User: The target is a cupin domain-containing protein from Methylobacterium.

Target sequence: MDGYETLQVVVDLEPNFVLGWHTHPGTEAGYTVGGGGELRAKGKEAQMLKPGSSWVTAAETPHMLQNGSEATKLFVTFTVQKGKPLSSPAPAPT

Starting nanobody, numbered sequentially along the chain: QVQLQESGGGLVQSGGSLRLSCAASRNISSLFSVGWYRQAPGNQRELVASINMFGKRKYVDSVKGRFTISRDIAENTVYLQMNSLNPEDTAVYYCKGVLLRGSSEDDYWGKGTQVTVSS

Here is the predicted structure of the unmutated complex.
């Protein structure tokens, strides 16, 4: 179970949804299809996503998303360790 | 390992309401989805409603407008509010949690709670 696997997920967020602080056991690369919101990640300045925005979050980096006032659609590619939970809760960075 | 405990089932008159709870042994935000399934005698277990980690909700057509799924991350609990119940909603209701591990899917089931709707 030491290898990595790639998952592709279509994410639909309702207006104002908060995806709380969490981590993945691998890289997250995403693309904003529609809508938008504020992406925060440990060690990075906040990024405002809008249609056409892309991002990469490194393995085990705490991050969160505050969706904006519209429904948001994201296309997210995860390259994560096989056999580990895709998502784990994390405390907000200090 | 994820353990799920259902509560809130019981006997209710037609037209009545019940609220089911599914308490999880670990943070529900780590689960890809949590949902409710039901099984009446002689039938296969069917999806009723689910909510994924991104807040997306799904309902089977027969319950749309009557049932609402929600979650409380602080309490590690997923709820199913069931309104306008009718005898055809009588079943054992099961909570299911889905954990993704790469491409593999681990499914966790509660033991079920009986809902009986009298005419």
């Amino acid at each position: 179970m030491d290898g990595y696997e790639t998952l592709q997920v279509v994410v639909d967020l309702e207006p104002n949804f908060v995806l709380g602080w969490h981590t993945h056991p691998g890289t997250e690369a995403g693309y904003t299809v529609g809508g938008g919101g504020e992406l925060r990640a440990k060690g990075k300045e906040a990024q405002m996503l809008k249609p056409g925005s892309s991002w990469v979050t490194a393995a085990e980096t705490p991050h969160m998303l505050q969706n904006g006032s519209e429904a948001t659609k994201l296309f997210v590619t995860f390259t994560v360790q096989k056999g580990k939970p895709l998502s784990s809760p994390a405390p907000a960075p200090t | 390992q994820v353990q799920l405990q259902e509560s809130g089932g019981g006997l209710v008159q037609s037209g009545g309401s019940l609220r089911l709870s599914c308490a999880a042994s670990r943070n529900i935000s780590s689960l890809f989805s949590v949902g409710w399934y039901r099984q009446a005698p002689g039938n296969q277990r069917e999806l009723v409603a689910s909510i994924n980690m991104f807040g997306k909700r799904k309902y089977v057509d027969s319950v749309k407008g009557r049932f609402t799924i929600s979650r409380d991350i602080a309490e590690n609990t997923v709820y199913l509010q069931m309104n306008s119940l009718n005898p055809e909603d009588t079943a054992v209701y099961y909570c299911k949690g889905v954990l993704l591990r790469g491409s593999s899917e681990d499914d966790y089931w509660g033991k079920g709670t009986q809902v009986t709707v009298s005419s």

Model: All structures and outcomes here are computed, not measured, with each effect coming from a comparison of predicted interfaces.

User: What does F54Y, in the binder's CDR2, do in the first round?

Model: Predicted binding is essentially unchanged, so the starting design remains the parent, the best so far. Both rings lie against the target's V11 and L19, suggesting that this hydrophobic patch tolerates an added hydroxyl.

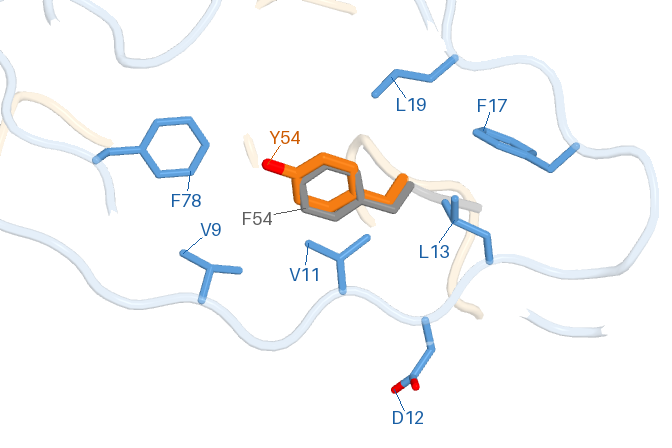
F54Y near the target's V11 and L19, with the old side chain gray, the new one orange and target residues blue. Only one of the repeated predictions is pictured each time, with dashes for its possible hydrogen bonds; some don't hold up in repeat predictions, and the text doesn't count them.

User: What about F54L?

Model: Predicted binding is much weaker, and the substitution is dropped. The binder can no longer be placed reliably. Leucine is hydrophobic too, but may lack the broad, flat face needed to cover the target's V11 and L19.

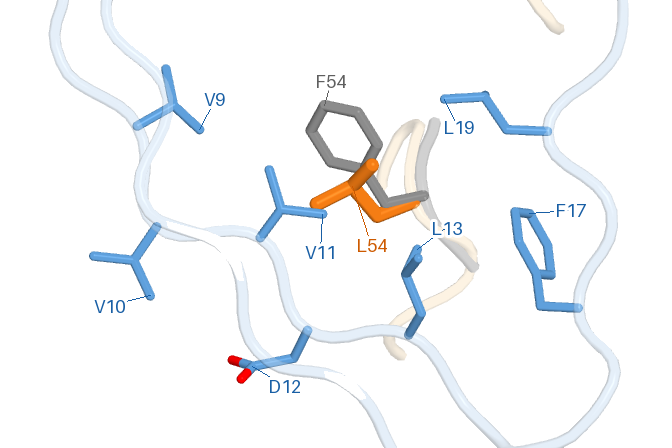
F54L overlaid on the parent's pose, near the target's V11 and L19.

User: And L100V, in CDR3?

Model: It makes no real difference to predicted binding, so L100 stays. Valine keeps both the packing against the target's L86 and the backbone-to-backbone hydrogen bond to it, which needs no particular side chain.

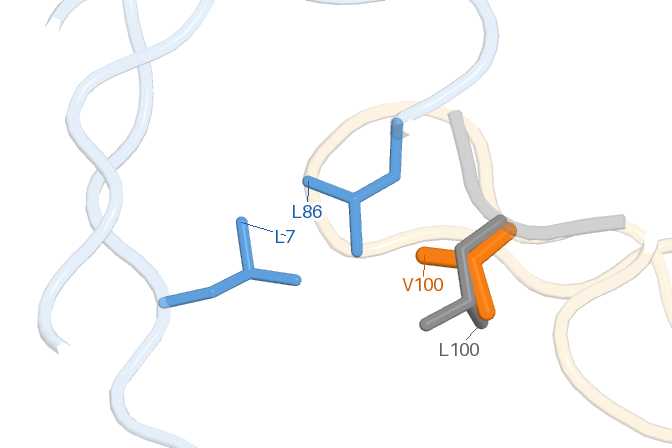
L100V with the target's L7 and L86.

User: How does S30P+F54L fare?

Model: This variant is expected to be a much weaker binder and is discarded. S30, in CDR1, only grazes the target's S87 and P89 in the parent, and the variant has no dependable pose. F54L alone does the same, so proline's effect is unknown.

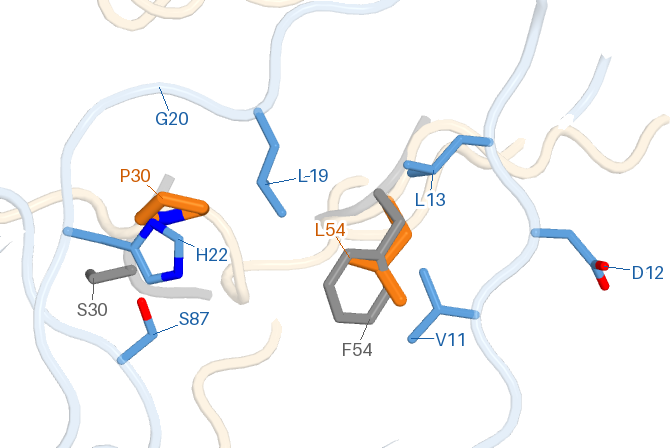
S30P+F54L with target residues including V11, L19 and S87.

User: What happens with F54L+G102V?

Model: The pair is predicted to diminish binding sharply, and the parent stands. G102, in CDR3, lies lightly against the target's E5, L7, V80, Q81, G83 and K84, where valine might be crowded. But F54L is enough to explain the uncertain pose.

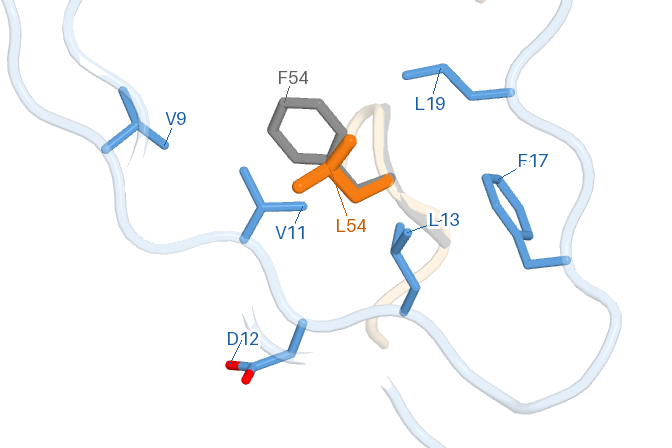
F54L overlaid on the parent's pose, beside the target's V11, L13 and L19.

User: What does R57Y do in CDR2?

Model: Predicted binding is weaker, so R57 is kept. Arginine forms a salt bridge with the target's E14, which neutral tyrosine cannot reproduce. That may be why the variant has no clear placement.

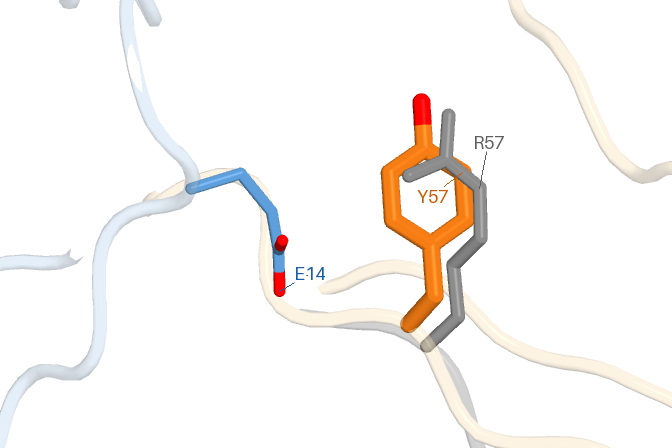
R57Y beside the target's E14.

User: And R101K+G102L, in CDR3?

Model: Predicted binding is far weaker, and neither is adopted. R101 hydrogen-bonds to the backbone of the target's G83 and rests along G83, K84 and P85, whereas the variant finds no reliable pose. Lysine preserves the charge, so leucine's bulk in place of glycine is a plausible but unproven cause.

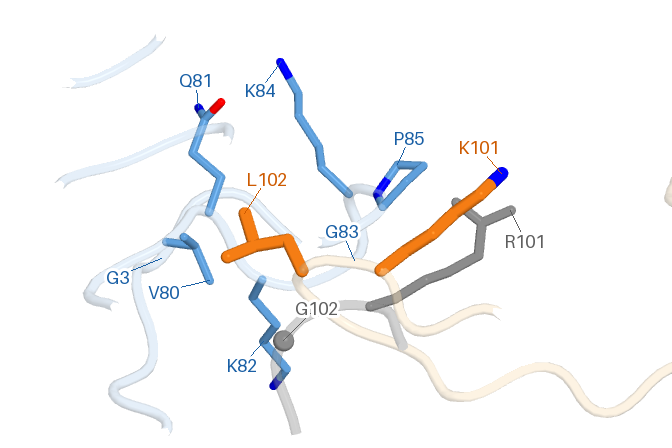
R101K+G102L overlaid on the parent's pose, near the target's V80 to P85.

User: What about M53L, in CDR2?

Model: It is expected to be a weaker binder, so M53 remains. Methionine sits against the target's S87, and with leucine the pose becomes uncertain. A flexible, unbranched chain may fit here better than a branched one.

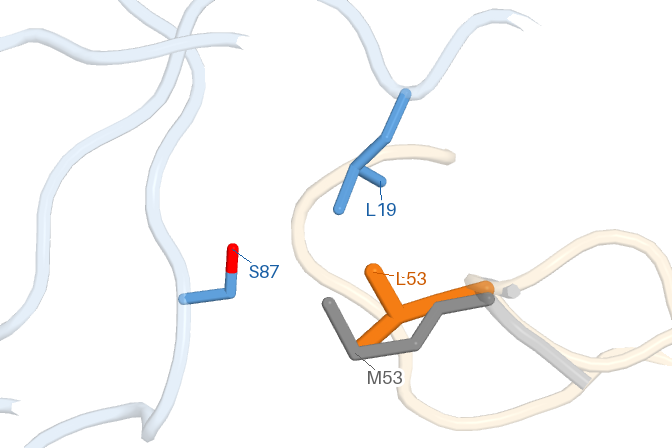
M53L with the target's L19 and S87.

User: How does R101S compare?

Model: Predicted binding holds about level, and the parent is unchanged. Serine still meets the target's G83 and K84 but loses the hydrogen bond and the P85 contact. Those appear dispensable, which adds to the suspicion on G102L in the earlier pair.

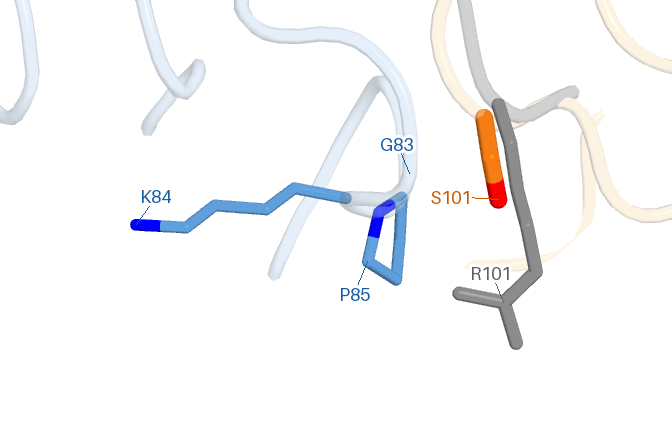
R101S alongside the target's G83, K84 and P85.

User: What does S30Y do?

Model: It is predicted to boost binding, and this variant becomes the parent. Where serine only brushes the target's S87 and P89, tyrosine settles against S88 and P89, and the binder's S29 now reaches P89 too. Aromatic rings pair well with proline, which probably helps CDR1 seat on this loop.

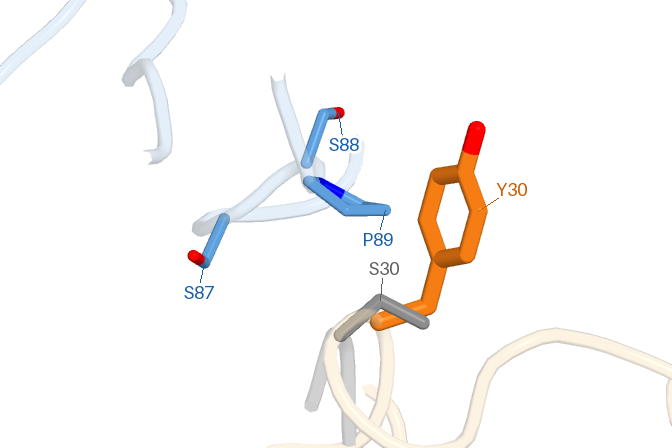
S30Y with the target's S87, S88 and P89.

User: And K56N+K58R, in CDR2?

Model: Predicted binding is weaker than the parent's, so both are left behind. K56 only skims the target's D12, while N56 hydrogen-bonds to the backbone of V10 and D12 and lies against V11 and D12. Position 58 makes no steady contact either way. The binder's F32 also gains the target's L86, and F54 gains V9. These added contacts do not explain the decline.

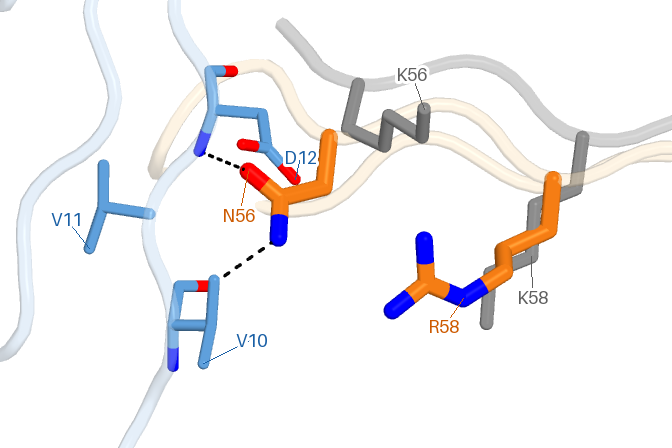
K56N+K58R with the target's V10, V11 and D12.

User: What comes of S29K+G102L?

Model: The pair is predicted to diminish binding greatly and is not kept. No trustworthy pose emerges. Lysine could disturb S29's contact with the target's P89, or leucine could crowd the space around G102. Replacing that glycine is a recurring suspect, though never tested alone.

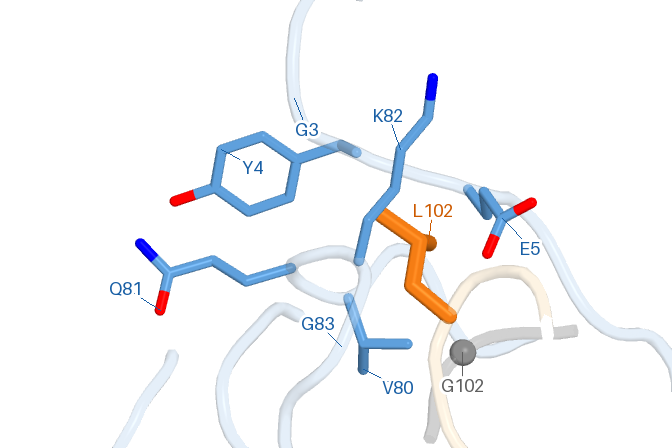
G102L overlaid on the parent's pose, near the target's E5, V80 and G83.

User: What about Y30D+K56N?

Model: This is expected to be a far weaker binder, so the parent stays. Its placement is uncertain. Aspartate swaps the ring on the target's S88 and P89 for a short, charged group, probably a poor partner for proline, while asparagine removes a positive charge near D12. Their shares cannot be separated.

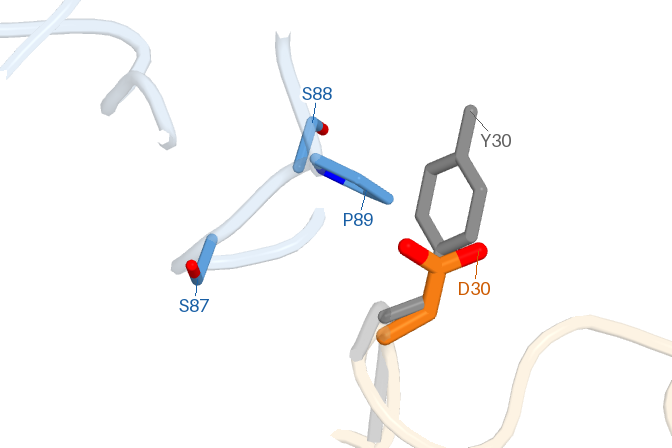
Y30D beside the target's S87, S88 and P89.

User: And Y30W+R57V?

Model: Predicted binding is much weaker, and both are set aside. The variant has no convincing pose. Tryptophan may be too large for the target's S88 and P89, and valine removes the charge near E14, although R57 makes only faint contact there in this parent. Either could be responsible.

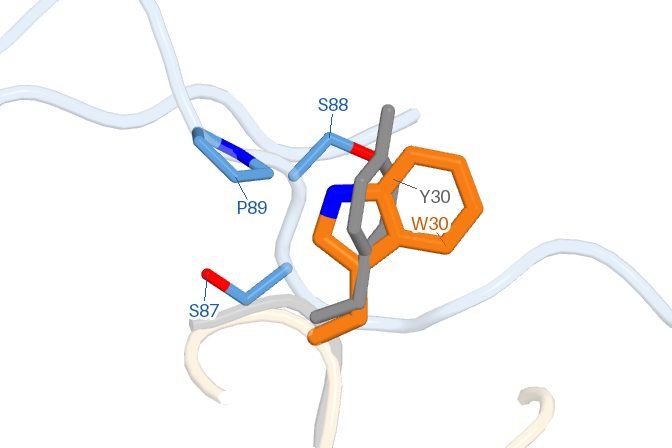
Y30W beside the target's S87, S88 and P89.

User: How does F54Y+S103R fare?

Model: Predicted binding is much stronger, making this the new parent. Y54 covers the target's V11 and L19 and adds L13. In CDR3, R103 keeps the backbone hydrogen bond to the target's E5 and trades serine's other hydrogen bond for packing against that residue. A positive charge may suit the glutamate, though no salt bridge appears. F54Y alone changes little in the starting design, which hints at S103R or the combination, but S103R is not isolated.

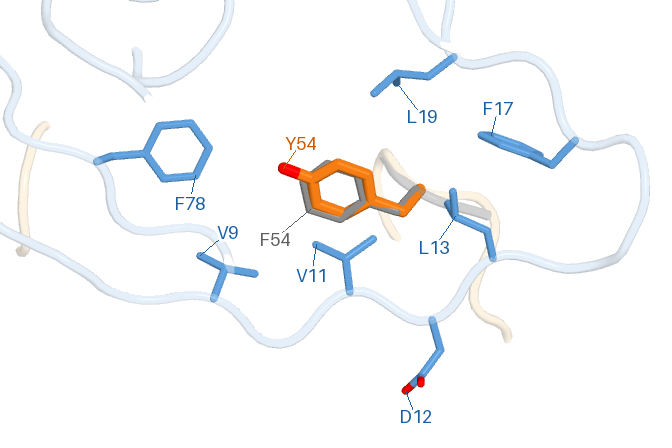
F54Y with target residues including V11, L13 and L19.

User: What does N27Y do in CDR1?

Model: Predicted binding is about the same, so N27 is retained. Both side chains rest on the target's P89. The binder's S29 and Y30 already meet that proline, perhaps leaving little for another ring to add.

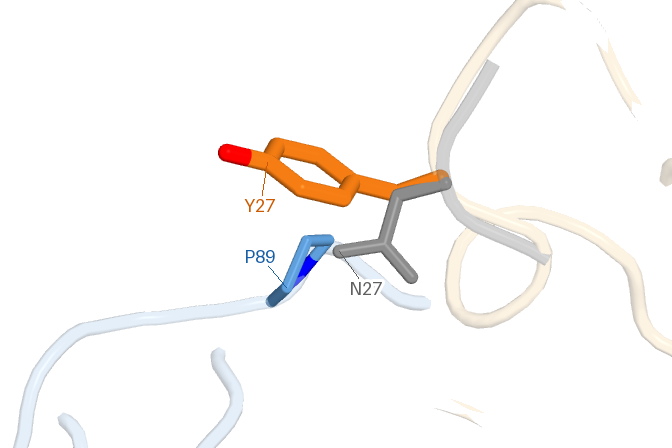
N27Y next to the target's P89.

User: And S104R, in CDR3?

Model: It leaves predicted binding much as it is and is not carried forward. Either residue makes only marginal contact with the target's E5. Elsewhere the binder's K56 gains a salt bridge to D12, without evident benefit.

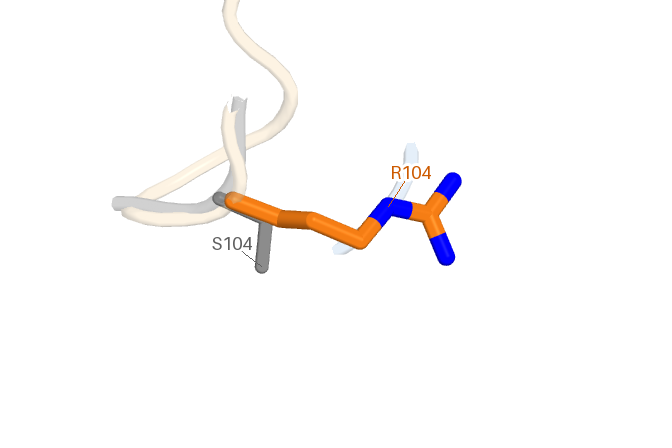
S104R, with no target residue close enough to be drawn.

User: Which design is best overall?

Model: The one carrying S30Y+F54Y+S103R. It is expected to be a much stronger binder than the start, with moderate confidence in the modelled interface.

Final sequence: QVQLQESGGGLVQSGGSLRLSCAASRNISYLFSVGWYRQAPGNQRELVASINMYGKRKYVDSVKGRFTISRDIAENTVYLQMNSLNPEDTAVYYCKGVLLRGRSEDDYWGKGTQVTVSS

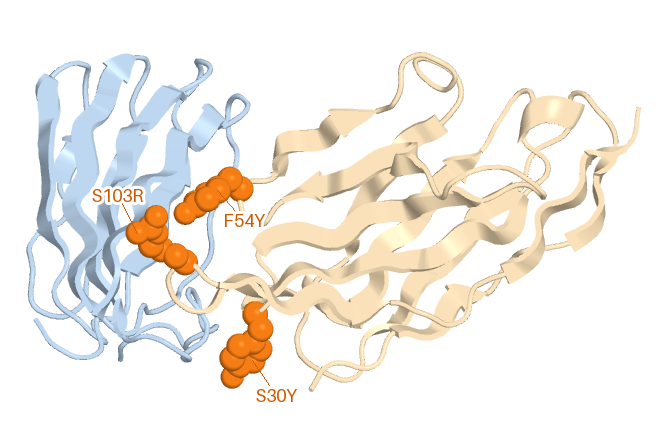
The final complex, with the target pale blue, the binder pale orange and side chains that differ from the start as orange spheres.

User: What does this target want from a binder?

Model: The predictions favor covering three areas. On the target's hydrophobic patch of V11, L13 and L19, they favor an aromatic ring at binder position 54, with F32 meeting nearby V9.

Along the target's loop from G83 to P89, they favor tyrosine at 30 against P85, S88 and P89, methionine at 53 against S87, and a backbone hydrogen bond from 100 to L86. The binder's L99 also meets P85, while N27 and S29 meet P89. There is latitude here, with valine tolerated at 100, serine at 101 and tyrosine at 27.

At the target's E5, position 103 supplies a backbone hydrogen bond, and arginine there is favored in combination with Y54.

The predictions argue against leucine at 54 or 53, and against tyrosine in place of R57 near the target's E14. On the less certain evidence of paired substitutions, they also favor keeping G102 and K56 and avoiding aspartate or tryptophan at 30. Extra contacts alone do not ensure stronger predicted binding.